Editing a minibinder against the OCT domain of Obg

The target is the OCT domain of the GTPase Obg from Mycoplasmopsis synoviae.

Target sequence: KEINYEPDFVIQKMNQNHFKVTGKKIEELVLKIPINTFDNLMRFNNILKKIGVWEALIKRDIQKGDLVEIYQHKFEWEE

Starting binder: MLTIERTPSRVRFTNENPRRNTRTVVLVRIRPQRPGGDRFFVTFAVVRRALSAKDPRVPLPVFRDVIEVSSAAAVEAALARMAAEARSQ

All structures and effects on binding described here are computed rather than measured.

Q: With the starting binder as the reference, what does Arg29Val in strand 3 do?

A: It ranks worse. Binder Arg29 forms salt bridges with target Glu76 and Glu78, which a short, neutral valine cannot make. Their loss is a likely cause, though the variant cannot be placed reliably on the target.

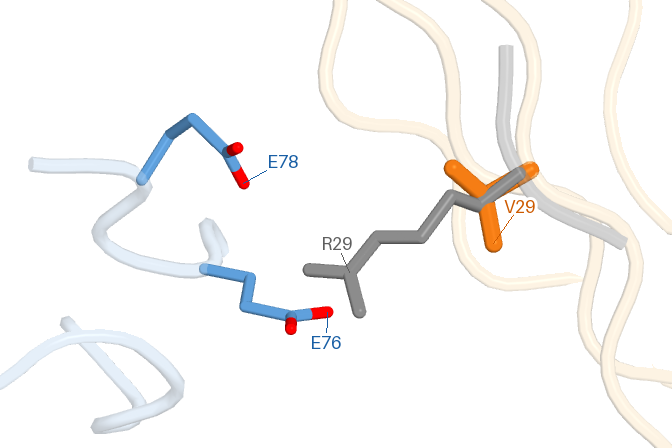
Arg29Val laid onto the reference pose near target Glu76 and Glu78, with the old side chain gray, the new one orange and target residues blue. Throughout, dashed lines are the polar contacts of just the one model drawn; the text goes by what most predictions agree on, which may be fewer bonds.

Q: How does Glu85Ser, in the binder's helix, fare?

A: Predicted affinity decreases. Binder Glu85 rests against target Thr37 and Phe38 and hydrogen-bonds to the Phe38 backbone. The new contacts are uncertain, but serine is probably too short to keep that bond.

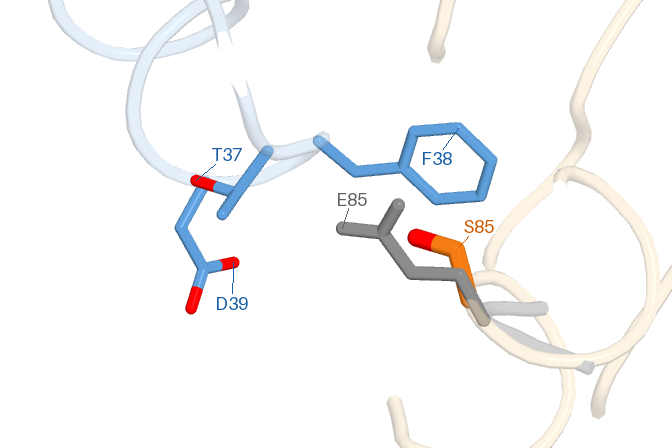
Glu85Ser overlaid on the reference pose, beside target Thr37, Phe38 and Asp39.

Q: What about Arg64Leu in binder strand 5?

A: This edit scores below the reference. The arginine pairs backbone to backbone with target Glu76 and forms a salt bridge with Glu78. Leucine may fall short of Glu78, although no dependable structure emerges to confirm this.

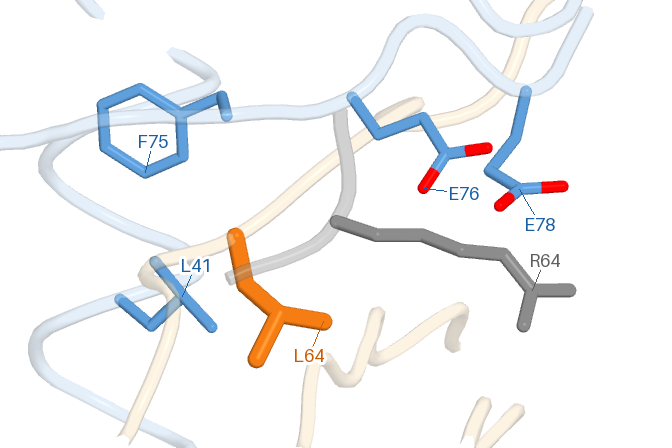
Arg64Leu with target Leu41, Phe75, Glu76 and Glu78.

Q: Farther along that strand, what comes of Val66Tyr?

A: It is computed to be unfavorable. Binder Val66 shares a backbone hydrogen bond with target Lys74. Tyrosine could in principle do the same, and its placement is unresolved, so the contacts leave the result unexplained.

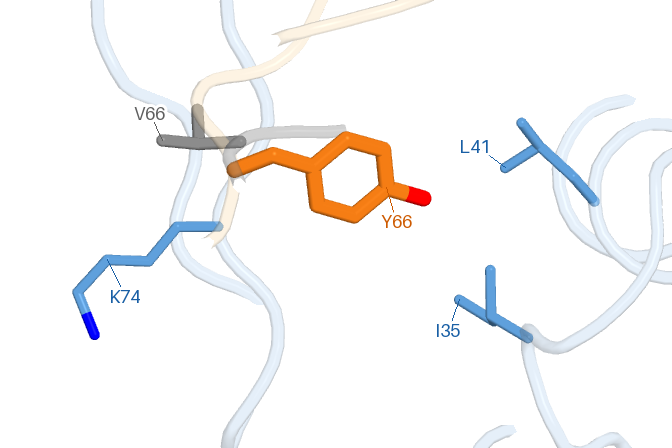
Val66Tyr superimposed on the reference pose, near target Ile35, Leu41 and Lys74.

Q: How does the binder's helix respond to Glu85Phe?

A: The variant ranks worse. Its fit to the target is unclear, but a phenyl ring cannot replace glutamate's hydrogen bond to the backbone of target Phe38, which may be the cost.

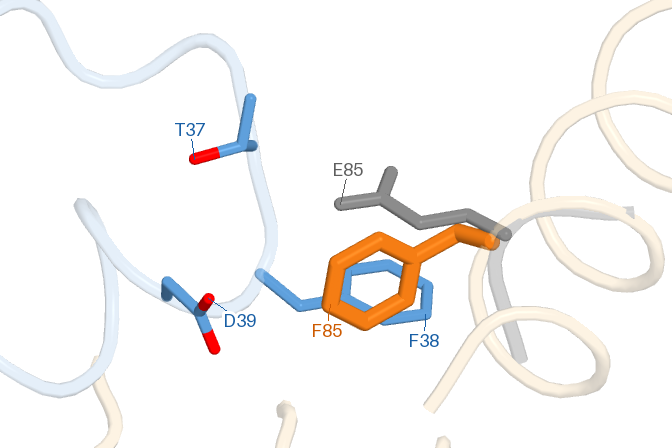
Glu85Phe laid onto the reference pose, with target Thr37, Phe38 and Asp39.

Q: What happens with Val62Pro, in the binder loop before strand 5?

A: Predicted affinity increases, and this variant becomes the reference. Valine touches only target Trp77, whereas proline contacts Trp54, Trp77 and Glu79 and makes backbone hydrogen bonds with Glu78 and Glu79. Binder Asp65 also gains contact with target Phe75, while target Lys74 gains packing from binder Val66 and a salt bridge from binder Glu68. Proline's rigid ring may shape the loop so that the following strand lies closer to the target.

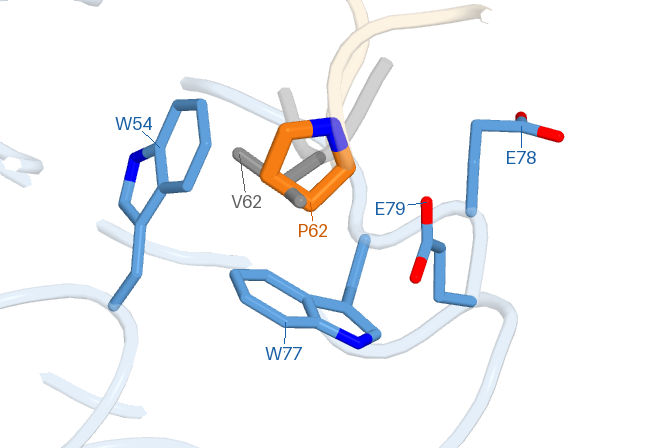
Val62Pro among target Trp54, Trp77, Glu78 and Glu79.

Q: With Pro62 carried forward, what does the helix edit Glu85Ile do?

A: It scores far below the reference, and no trustworthy complex results. Like serine and phenylalanine, isoleucine presumably forfeits the hydrogen bond to the target's Phe38 backbone.

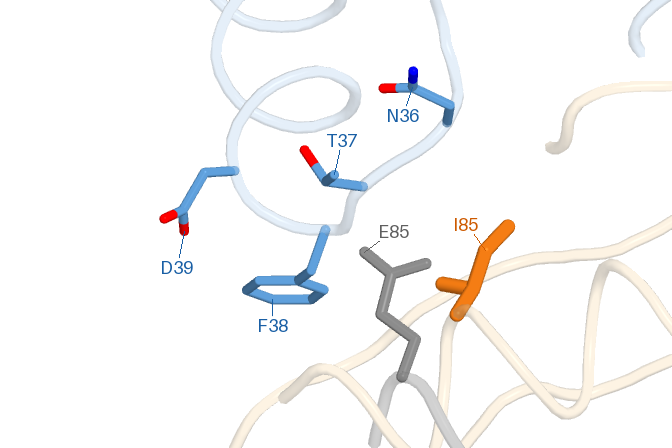
Glu85Ile beside target Asn36, Thr37, Phe38 and Asp39.

Q: And Ala86Gln, next door in the helix?

A: Predicted affinity decreases sharply. Binder Ala86 only grazes target Phe38. A longer, polar glutamine may crowd that ring, though the variant's position is too uncertain to tell.

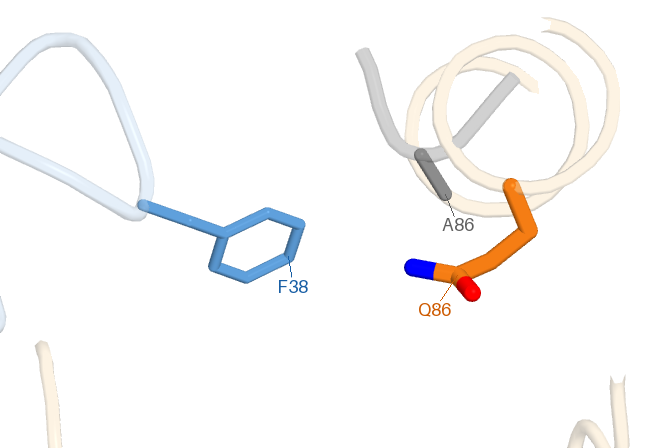
Ala86Gln next to target Phe38.

Q: Back in binder strand 3, how does Arg31Asn compare?

A: It ranks worse. Arginine's salt bridge to target Glu76 disappears, and asparagine finds no lasting partner. Binder Arg29 and Thr43 pick up Glu76, and binder Phe63 reaches target Leu57. However, binder Pro62 loses its backbone bond to target Glu79, Arg64 its salt bridge to target Glu78, and Asp65 its contact with target Phe75. The gains apparently do not make up for the losses.

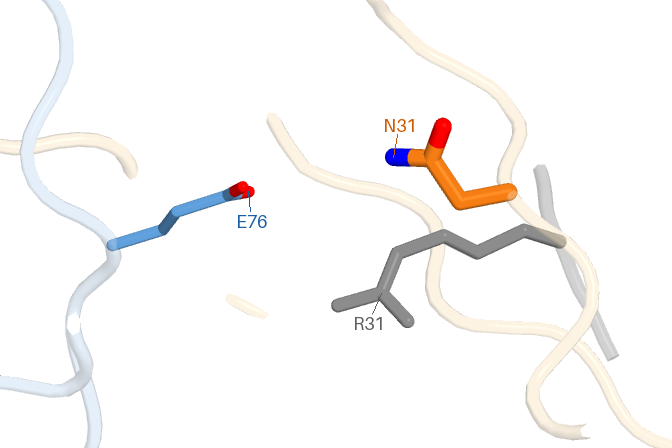
Arg31Asn with target Glu76.

Q: What is the effect of Phe63Met in binder strand 5?

A: It ranks far better and is carried forward. Phenylalanine lies against target Asn45, Leu48, Trp54, Phe75 and Trp77. Methionine keeps the last two and trades the others, all in helices, for Val68 in a target strand. Its slim, flexible chain may fit this hydrophobic site better than a rigid ring.

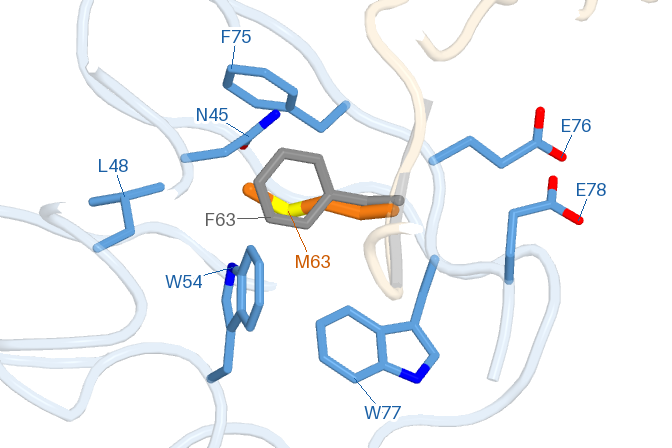
Phe63Met amid target Asn45, Leu48, Trp54, Phe75 and Trp77.

Q: What does Val46Met do in binder strand 4?

A: The edit is computed to be strongly unfavorable. Valine sits against Phe38 and Met42 on a target helix, and the variant has no well-defined binding arrangement. Compact, branched valine suits a strand, and the longer methionine may overfill this space.

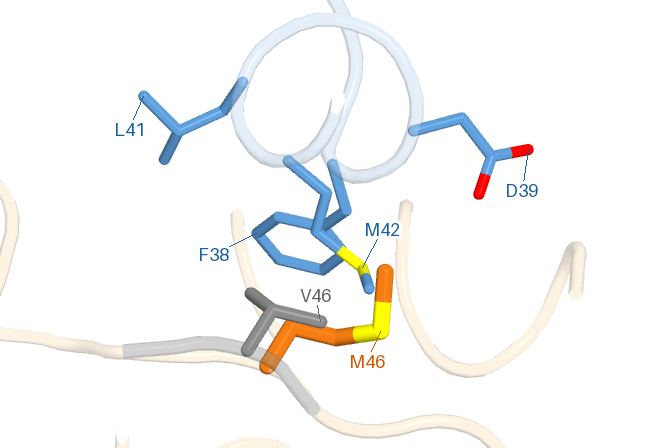
Val46Met with target Phe38, Asp39, Leu41 and Met42.

Q: How does the trial of Ala86Trp in the binder's helix turn out?

A: It ranks far worse. A bulky ring system replaces a methyl group that just brushes target Phe38. The new contacts cannot be established, but together with the glutamine trial this suggests there is little room here.

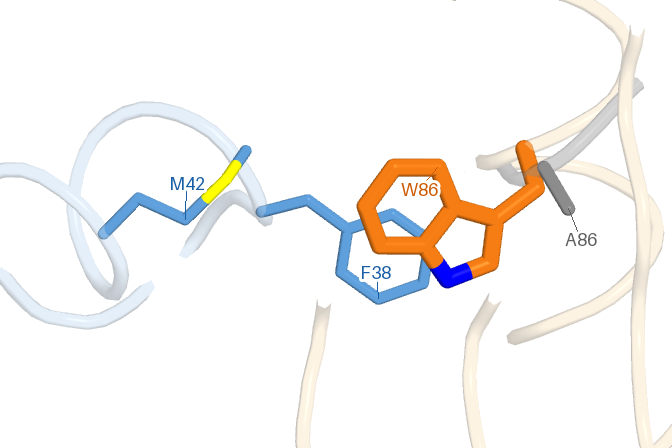
Ala86Trp overlaid on the reference pose, near target Phe38 and Met42.

Q: What follows from Val47Gly in binder strand 4?

A: The variant scores above the reference and replaces it. Both valine and glycine make only glancing contact with target Met42. Elsewhere, binder Pro61 gains contact with target Asn45, while binder Glu68 loses its salt bridge to target Lys74. Added flexibility might let the binder resettle, but the contacts offer no clear explanation.

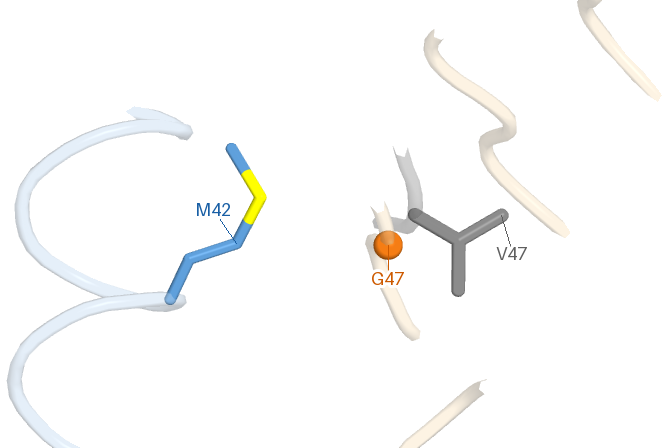
Val47Gly beside target Met42.

Q: How does binder strand 5 respond to Met63Glu?

A: Predicted affinity decreases steeply, so methionine stays. It nestles among target Val68, Phe75 and Trp77, where burying a negative charge would probably be costly. Where the glutamate variant would sit remains uncertain.

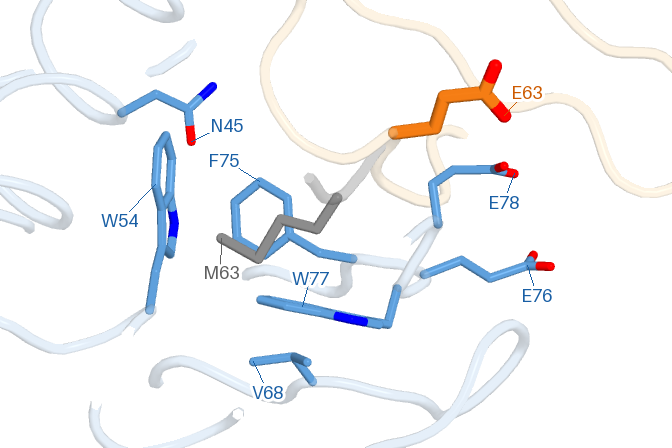
Met63Glu laid onto the reference pose, with target Trp54, Val68, Phe75 and Trp77.

Q: What about Asp65Tyr in the same strand?

A: This edit is computed to be favorable and joins the reference. Aspartate contacts only target Phe75, while tyrosine also reaches Ile35, Leu41 and His73 and hydrogen-bonds to the histidine. A ring with a polar tip seems well matched to this largely nonpolar patch. Binder Arg64 gives up packing against target Glu78 but adds a salt bridge to Glu76, and binder Glu68 regains its bridge to target Lys74.

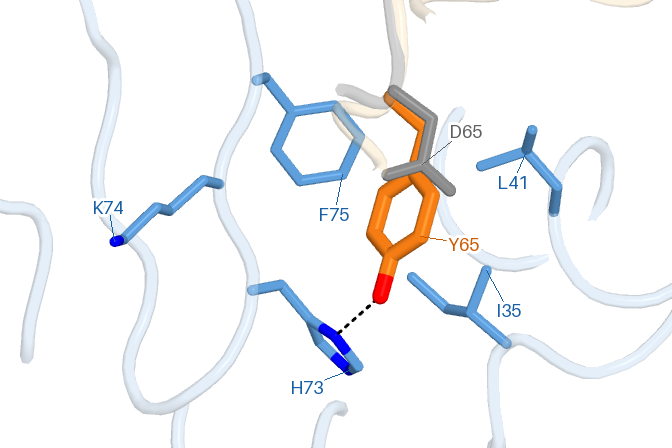
Asp65Tyr among target Ile35, Leu41, His73 and Phe75.

Q: What does the neighboring edit Arg64Trp do?

A: Predicted affinity is about unchanged, and arginine is kept. Tryptophan preserves the backbone bond to target Glu76 and leans on Glu78, but loses the salt bridges to both. Binder Met63 gains contact with target Trp54, and binder Pro62 loses its backbone bond to target Glu79. In this setting, packing can apparently stand in for charge.

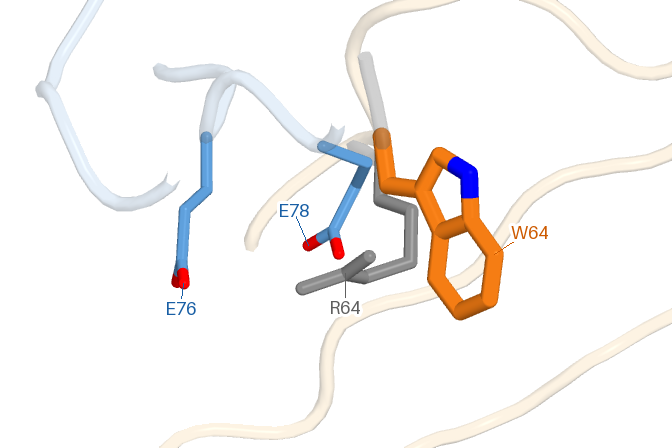
Arg64Trp with target Glu76 and Glu78.

The best design overall carries Val47Gly, Val62Pro, Phe63Met and Asp65Tyr. It ranks far better than the start, and its interface is predicted with confidence.

Final binder: MLTIERTPSRVRFTNENPRRNTRTVVLVRIRPQRPGGDRFFVTFAVGRRALSAKDPRVPLPPMRYVIEVSSAAAVEAALARMAAEARSQ

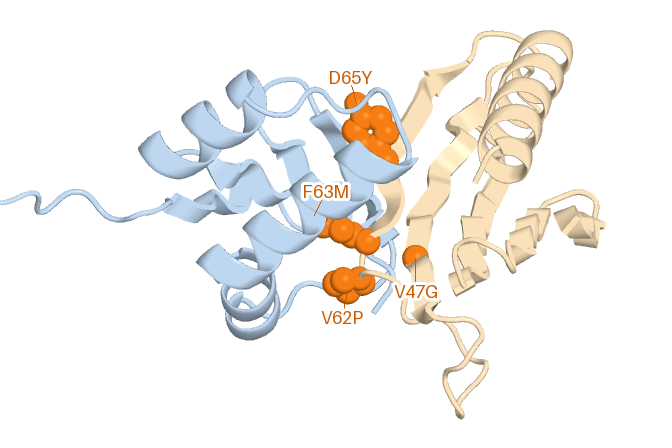
The final complex, with the target pale blue, the binder pale orange and side chains that differ from the start as orange spheres.

Against this target, the predictions favor a binder whose backbone pairs with the target stretch from Lys74 to Glu79. Along that part of the binder, they prefer rigid proline at 62, flexible, nonpolar methionine at 63, tyrosine at 65 and valine over tyrosine at 66. Binder arginines at 29 and 31 complement target Glu78 and Glu76, while position 64 accepts arginine or tryptophan.

Target Phe38 is the other focus, surrounded by binder Val26, Phe44, Val46, Met82, Glu85 and Gln89. Around it, the predictions favor compact valine at binder position 46, glycine at 47, hydrogen-bonding glutamate at 85 and small alanine at 86. They argue against larger side chains at 46 or 86, a negative charge at 63, leucine at 64, and giving up binder Arg29, Arg31 or Glu85.